# Side-chain swaps in a minibinder against a blue-light sensor

The target was a Catalimonadaceae protein of the "sensors of blue-light using FAD" family, possibly a single domain of it.

Target sequence: MFALTYISQATHPFSESDLYALESQACDKNERLAVTGYLNYKKGKFLQYLEGEQNVVLDLMHTIEQDPRHTVLRVMHLPEIKERRFHDCSMRYWTYNELLEIRMDDMVENVLLKMSAKVYGEDILQQMVTRLVTRMAEMHRLHPPLPH

Starting binder sequence: SSVREKARKIVAENFREFLEIIVKHSGNEKAPELQRRANELIKELSKEKDPARRKKLIERIIQTQSQIIDN

A model of the two together, with the target as the first chain:
């Protein structure tokens, strides 16, 4: 099973209602495509993890890259997985209940935006992101995000 | 509750493991000192239950990690 993560900069601030609409539309589409993962929005940036069939995920990523509501800053393909980490299509961390303790999104952002593959090696960066995503999935199973 | 305790443990362990990787690969001469400071904050975090104080501790941990990465 194929997996990737990306970080992007929104071209304008998203309101809470904009994020609800975006999440609803993305979850409906991703469910039909058998794509699972999470979407996070914080300080004008989107951080998303996608898992599913490779051609489906890559086609979806291409559509995401063409969306004028944001500029994709980095995409990282992750090591192949045997089974899904997430059983649903998204979760959101920006309301910060128990999930405010999940700063794994900040750590993933640091890897994607601040850590050079020349210094750390691409394999190390992929392992770091994979471990962070695995723990985010564990946290999601323990207490799913509260609705807005 | 038991769920909240598991979450706090996961967060602290995640910070500690991330820190070990960045220090191991860092060329920053101050990395051992910054690692000690971050580990003290992570230890405080594992004991802290107040959300506002936890948020401040987490911000300081991430800031310290960024100093190791950037320098």
């Amino acid at each position: 099973m194929f997996a990737l993560t990306y970080i992007s900069q929104a071209t304008h601030p998203f309101s809470e209602s904009d994020l609800y609409a975006l999440e609803s539309q993305a979850c409906d589409k991703n469910e039909r495509l058998a794509v699972t993962g999470y979407l996070n929005y914080k300080k004008g940036k989107f951080l998303q993890y996608l898992e599913g069939e490779q051609n489906v995920v890559l086609d979806l990523m291409h559509t995401i890259e063409q969306d004028p509501r944001h500029t994709v800053l980095r995409v990282m393909h992750l090591p192949e997985i045997k089974e899904r980490r997430f059983h649903d299509c998204s979760m959101r961390y920006w309301t910060y209940n128990e999930l405010l303790e999940i700063r794994m999104d900040d750590m993933v952002e640091n890897v994607l935006l601040k850590m050079s593959a020349k210094v750390y090696g691409e394999d190390i960066l992929q392992q770091m992101v994979t471990r962070l995503v695995t723990r985010m999935a564990e946290m999601h199973r323990l207490h799913p995000p509260l609705p807005h | 509750s038991s769920v909240r305790e598991k979450a706090r443990k996961i967060v602290a362990e995640n910070f500690r493991e991330f820190l070990e990787i960045i220090v191991k690969h860092s060329g920053n001469e101050k990395a051992p000192e910054l690692q000690r400071r971050a580990n003290e904050l992570i230890k405080e975090l594992s004991k802290e239950k107040d959300p506002a104080r936890r948020k401040k501790l987490i911000e300081r941990i991430i800031q310290t990690q960024s100093q190791i990465i950037d320098n």

All structures and binding outcomes here are computed predictions, with no affinity measurements behind them.

## V3A and I58V

The first variant shortened two binder side chains: Val3 in helix 1, which rested on target Leu142, and Ile58 in helix 3, which lay against target Arg103. Predicted binding was essentially unchanged, so the starting design remained the running best. Ala3 made a backbone hydrogen bond to target His143, Val58 still reached Arg103, and binder Ile22 settled against target Met115.

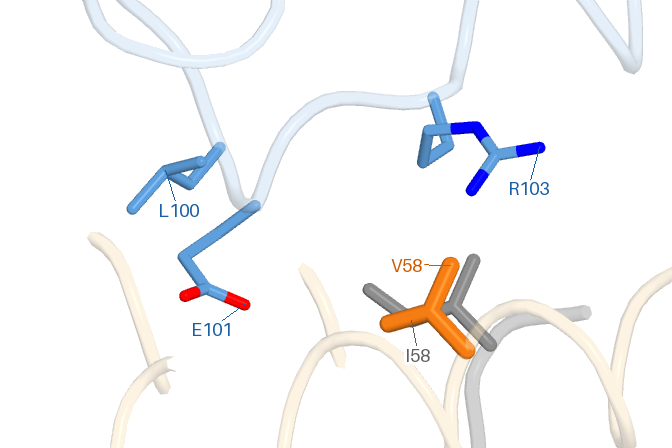
The I58V swap near target Leu100, Glu101 and Arg103, with the old side chain gray, the new one orange and target residues blue. Here and below, any dashes link polar atoms that lie close in one sampled model; the text counts only contacts that most of the models share.

## I69V

Binder Ile69, late in helix 3, touched target Asn110 and Met115. With valine there, the variant was predicted to bind more weakly and was dropped. It could not be placed reliably on the target, so its contacts are unknown, but isoleucine's extra carbon may have been needed to reach this patch.

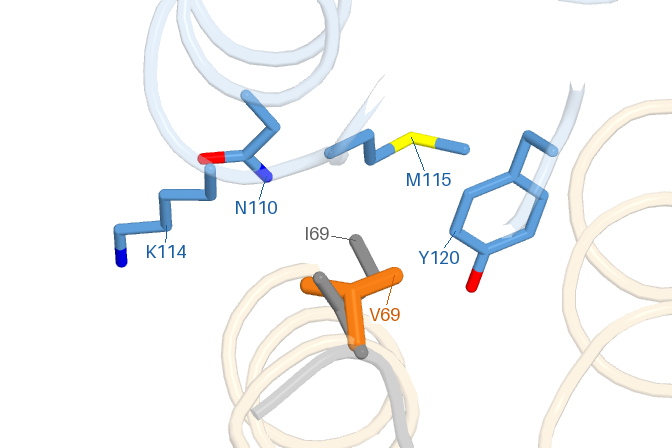
The I69V swap beside target Asn110, Lys114, Met115 and Tyr120.

## I22L and I58V

Binder Ile22 in helix 1 only grazed target Met115, Tyr120 and Met128. Its swap to leucine was paired with the shortening of Ile58, next to target Arg103. This variant was predicted to bind more tightly and became the running best.

Leu22 nestled against Met115 and Tyr120, while Val58 kept its contact. Leucine branches farther from the backbone than isoleucine, which plausibly suited this hydrophobic patch, although I22L was never tested alone.

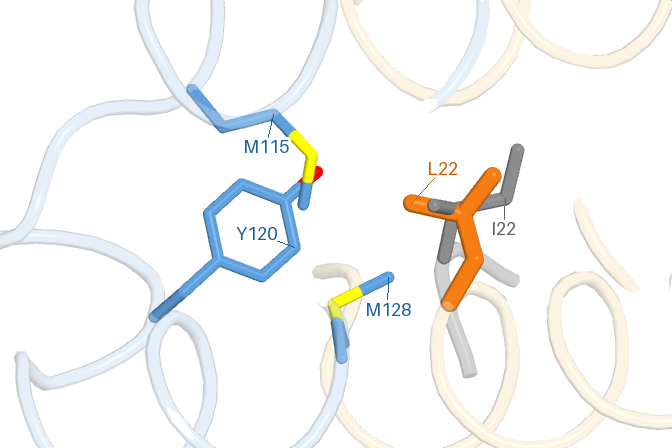
The I22L swap facing target Met115, Tyr120 and Met128.

## A7I

Binder Ala7 in helix 1 offered only a methyl group to target Met139. Isoleucine gave tighter predicted binding and was carried forward. Ile7 touched both Met139 and target His143, and binder Ile10 gained a contact with target Glu138. The larger hydrophobic side chain probably filled space that alanine had left open.

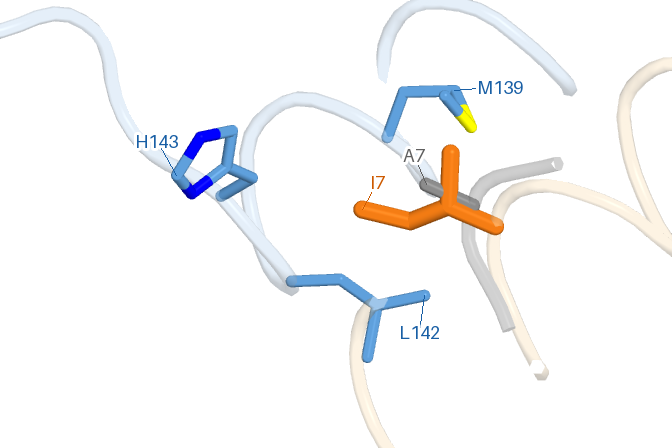
The A7I swap near target Met139, Leu142 and His143.

## F18Y and L19F

Binder Phe18 sat among target Met107, Val111, Met128 and Leu132, whereas its neighbor Leu19 had no lasting contact with the target. Swapping them to tyrosine and phenylalanine weakened predicted binding, and the pair was discarded. Tyr18 kept the same hydrophobic partners and Phe19 found none, so the contacts did not explain the loss.

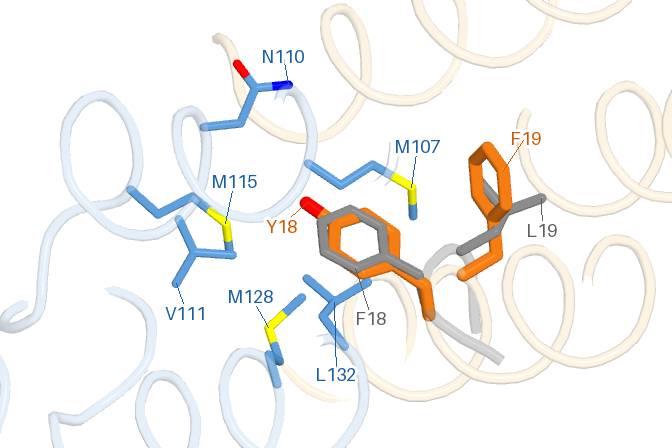
The F18Y and L19F swaps, with target Met107, Asn110, Val111, Met115, Met128 and Leu132.

## F18Y

This variant only added a hydroxyl to binder Phe18, the ring lodged between target Met107, Val111, Met128 and Leu132. It was predicted to bind about as well as the running best, which stayed in place. Tyr18 preserved those contacts and hydrogen-bonded to the backbone of Met107.

Because tyrosine alone was tolerated, the previous loss pointed to L19F, at least in that combination. The bulkier ring may have disturbed the binder's own packing.

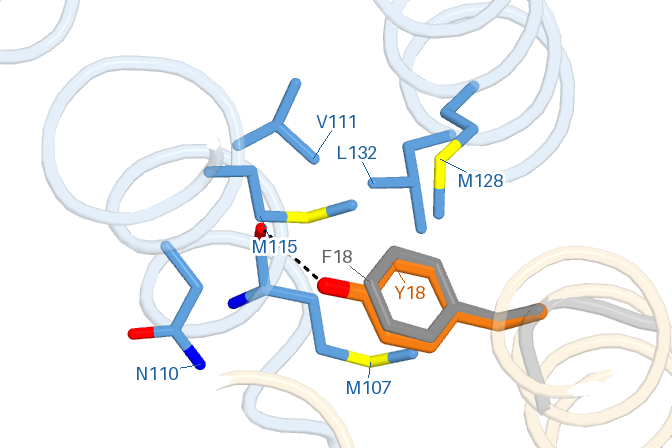
The F18Y swap among target Met107, Asn110, Val111, Met115, Met128 and Leu132.

## L22V

Binder Leu22, by then in contact with target Met115, Tyr120 and Met128, was shortened to valine. Weaker binding was predicted, and leucine stayed. Val22 merely brushed those residues, much as the original isoleucine had. Both branch next to the backbone, which suggested that this site needed hydrophobic bulk held farther out.

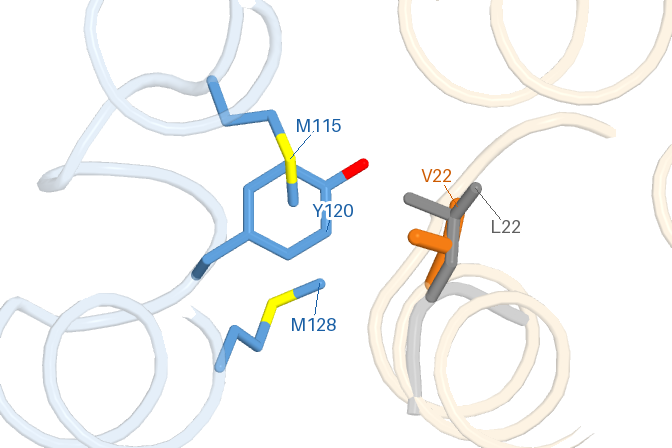
The L22V swap opposite target Met115, Tyr120 and Met128.

## F18M and E59N

Methionine replaced binder Phe18, which spanned target Met107, Val111, Met128 and Leu132. Asparagine replaced Glu59 in helix 3, which hardly reached target Arg103. The variant was predicted to bind much more weakly and was rejected.

Met18 held Met128 and Leu132 but lost Met107 and Val111. Asn59 hydrogen-bonded to Arg103, and binder Glu17 gained a salt bridge to target Arg131. These polar gains may not have made up for the missing ring, though the two swaps were not separated.

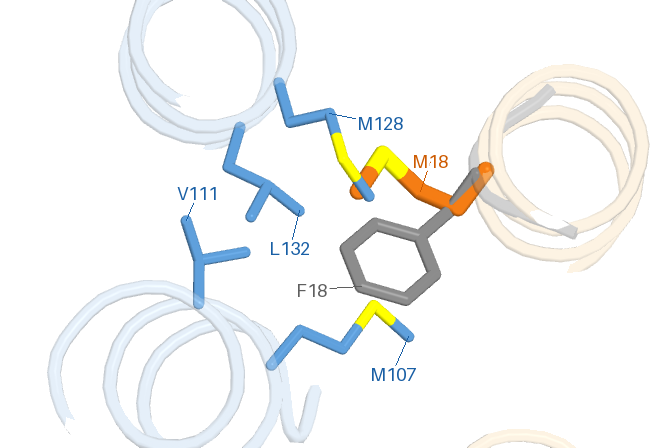
The F18M swap amid target Met107, Val111, Met128 and Leu132.

## E20R

This swap reversed the charge of binder Glu20, a helix 1 residue with no consistent target partner. Predicted binding weakened, so glutamate was retained. Arg20 also stayed clear of the target. Elsewhere, binder Glu17 paired with target Arg131, and binder Val11 lost touch with target Ile102. Added positive charge may have been unwelcome on a helix facing target arginines, but no direct contact accounted for the result.

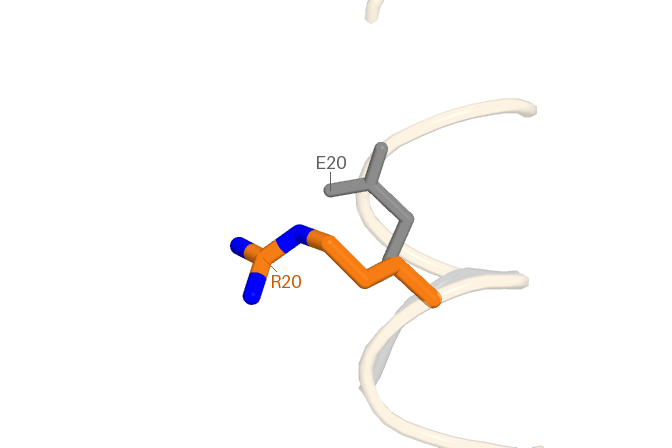
The E20R swap, with no target residue close enough to be drawn.

## K6Y and R54G

Binder Lys6 leaned on target Leu142, and binder Arg54 in helix 3 formed a salt bridge with target Glu101. With tyrosine and glycine in their places, predicted binding fell sharply, and neither was kept.

Tyr6 stayed on Leu142 and hydrogen-bonded to target Glu138, but Gly54 touched nothing. Binder Ile10 shifted from Glu138 to target Arg135, while binder Glu13 and Glu17 lost their bridges to Arg135, Glu17 turning to target Arg131. The lost charge pairs and glycine's tendency to loosen helices could both have contributed.

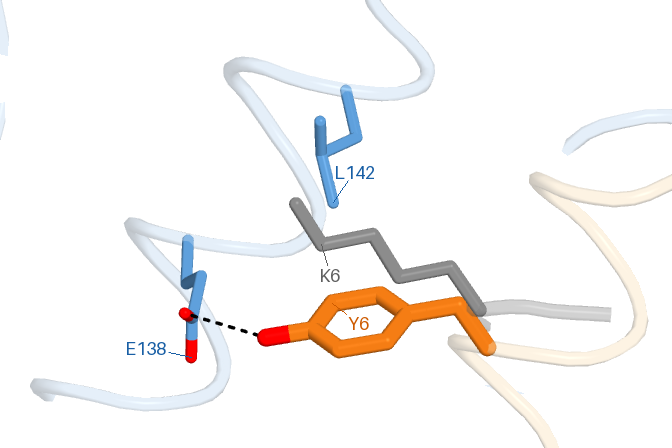
The K6Y swap next to target Glu138 and Leu142.

## I7Y, F15L, E17M and I69K

Four binder residues changed together. Ile7 had touched target Met139 and His143, Phe15 had rested on Met107, Glu17 had paired with Arg135, and Ile69 had met Asn110, Lys114 and Met115. The variant was predicted to bind far more weakly and was set aside.

No dependable bound arrangement emerged, and no single swap could be blamed. Possible costs included crowding at position 7, a lost ring, a lost salt bridge and a new positive charge near target Lys114.

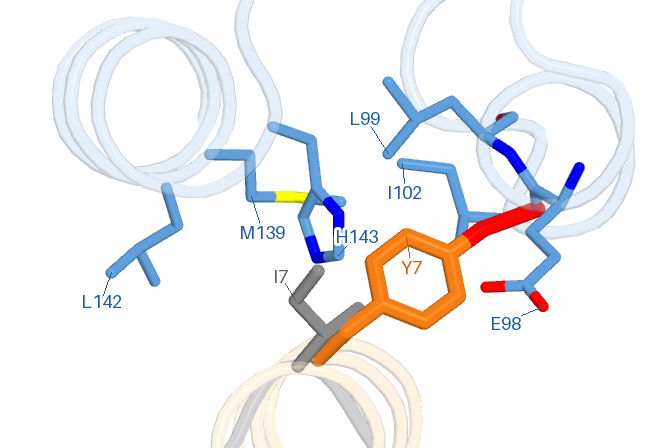
The I7Y swap near target Glu98, Leu99, Ile102, Met139, Leu142 and His143.

## L22Q and R54E

Glutamine replaced binder Leu22, which lay against target Met115, Tyr120 and Met128, and glutamate replaced binder Arg54, the partner of target Glu101. Together they were predicted to weaken binding, leaving the running best unchanged.

Gln22 retained only Met115, and Glu54 had no stable partner. Despite some gains elsewhere, binder Ile21, His25 and Ile62 lost contact with target Arg131, Ile124 and Met107, respectively. Either a polar amide in a hydrophobic patch or the broken salt bridge could have been responsible.

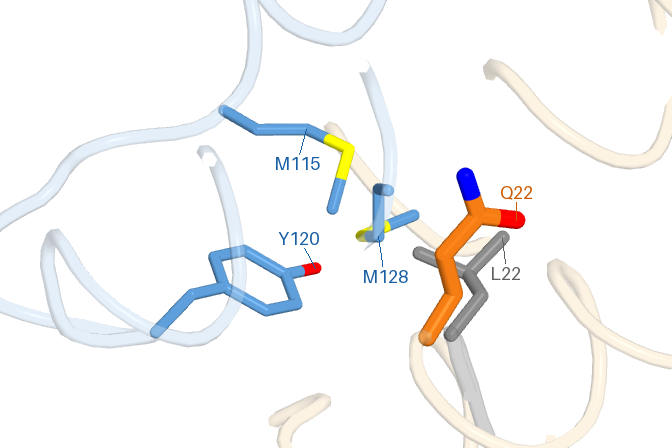
The L22Q swap by target Met115, Tyr120 and Met128.

## N28T

Binder Asn28 lay in the loop after helix 1 and made no persistent target contact. The threonine variant was predicted to bind more weakly and was not adopted. Thr28 likewise stayed off the target, so the interface offered no explanation. Asparagine accommodates turn conformations more readily than threonine and may have helped shape the loop.

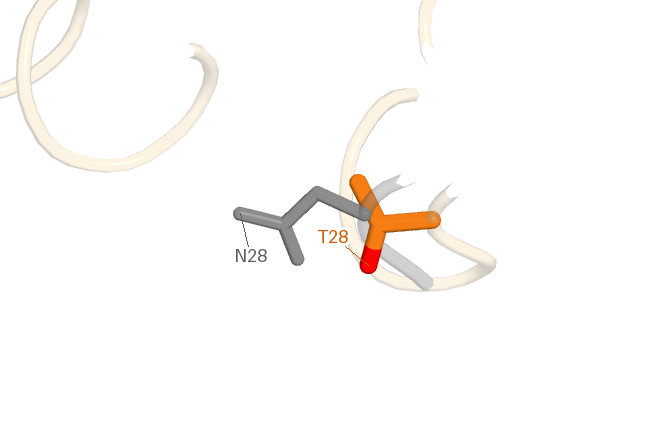
The N28T swap, with no target residue within drawing range.

## H25M and S26F

Binder His25, at the end of helix 1, lay against target Tyr120 and Ile124, while Ser26 in the following loop just skimmed Tyr120. Methionine and phenylalanine at these positions gave much weaker predicted binding and were abandoned. The model found no convincing placement for this binder. Losing the histidine ring or forcing bulk into the loop might have done the damage.

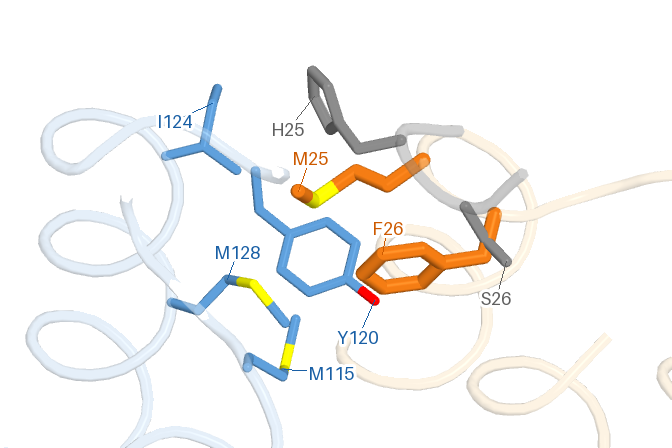
The H25M and S26F swaps near target Met115, Tyr120, Ile124 and Met128.

## V3F, E13N and L22V

In the running best, binder Val3 scarcely met target Leu142, Glu13 formed a salt bridge with target Arg135, and Leu22 covered target Met115, Tyr120 and Met128. Swapping all three brought a large drop in predicted binding, so none was carried forward.

Phe3 reached Leu142, but binder Lys6 lost that contact. Asn13 let go of Arg135, and Val22 only skimmed Met115 and Tyr120. Helix 3 made new contacts with target Asp106 and Asn110. L22V had already been unfavorable alone and probably explained part of the decline.

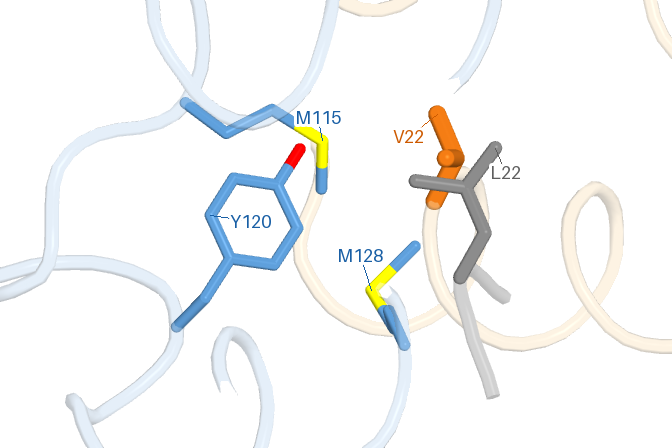
The L22V swap, shown with target Met115, Tyr120 and Met128.

## R4I, F18Y, I21D and I62Y

Binder Arg4 had no regular target partner by this stage, and Phe18 occupied the target's Met107, Val111, Met128 and Leu132 patch. Binder Ile21 touched target Met128 and Arg131, while Ile62 in helix 3 touched Arg103 and Met107. The combined swaps were predicted to tighten binding, and this variant became the running best.

Ile4 stayed off the target. Tyr18 held Met107 and Met128 and hydrogen-bonded to target Asn110. Asp21 kept Met128 and formed a salt bridge with Arg131. Tyr62 stretched across target Arg103, Asp106, Met107 and Asn110, also hydrogen-bonding to Asn110. Since F18Y alone had been neutral, the new charge pair and the broad Tyr62 ring were plausible sources of the gain, but neither was isolated.

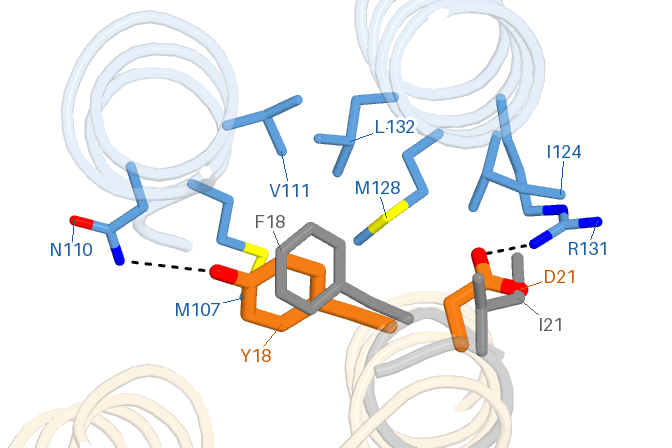
The F18Y and I21D swaps, with target Met107, Asn110, Val111, Ile124, Met128, Arg131 and Leu132.

## R8Y, E13K and E59D

Binder Arg8 had no sustained target contact, while binder Glu13 and Glu59 formed salt bridges with target Arg135 and Arg103, respectively. The variant carrying all three swaps was predicted to bind more tightly and took over as the running best.

Tyr8 lightly touched target Leu99 and Ile102, and Asp59 kept the bridge to Arg103. Lys13 lay against Arg135 despite their like charges. Binder Lys55 gained a bridge to target Glu101, and binder Val3 and Ile10 met target Leu142 and Arg135. Meanwhile, Tyr18 lost its hydrogen bond to Asn110 and Val58 left Glu101. The gains may have outweighed the repulsion, but the contacts did not single out a cause.

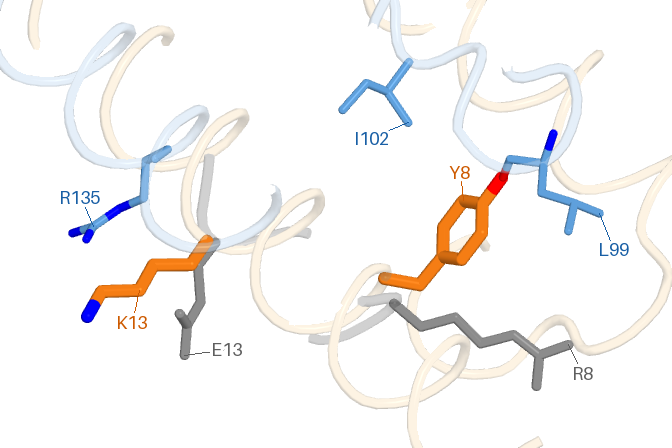
The E13K and R8Y swaps near target Leu99, Ile102 and Arg135.

## The final design

That last variant was the best overall, carrying R4I, A7I, R8Y, E13K, F18Y, I21D, I22L, I58V, E59D and I62Y. It was predicted to bind far more tightly than the starting design, with a confidently modelled interface.

Final binder sequence: SSVIEKIYKIVAKNFREYLEDLVKHSGNEKAPELQRRANELIKELSKEKDPARRKKLVDRIYQTQSQIIDN

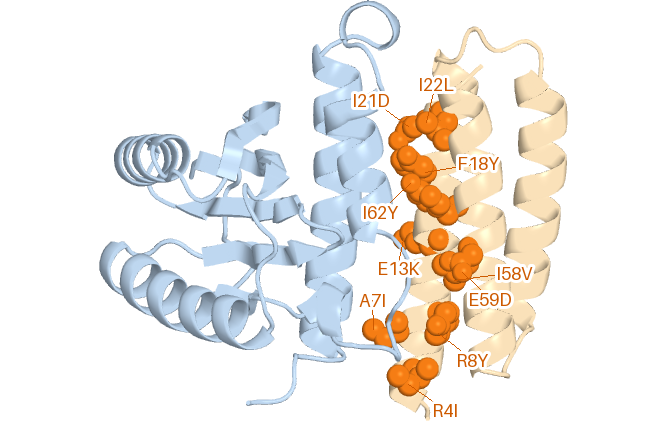
The whole final complex, with the target pale blue, the binder pale orange and side chains that differ from the start as orange spheres.

## What this target wants from a binder

The predictions favored hydrophobic side chains along binder helix 1, matched to the target's methionine-rich surface. The clearest evidence supported isoleucine at position 7, against target Met139 and His143, and leucine at 22, against Met115 and Met128. Position 18 accepted either phenylalanine or tyrosine over target Met107, Met128 and Leu132. Binder Ile10, Asn14, Phe15 and His25 extended this face but were never changed individually.

On helix 3, the predictions favored keeping Ile69 against target Asn110, Lys114 and Met115. The best design also placed Tyr62 across target Met107 and Asn110. Its acidic residues at 17, 21 and 59 paired with target Arg135, Arg131 and Arg103, respectively, and its Lys55 paired with target Glu101. Support for these came only from combinations, and the bridge from position 13 proved dispensable.

The predictions argued against valine at binder positions 22 and 69. With less certainty, they also disfavored removing the ring at 18, making 22 polar, replacing Arg54 with glycine or glutamate, and introducing Met25 with Phe26. Positions away from the target needed care too, since E20R, N28T and probably L19F each weakened predicted binding without touching it.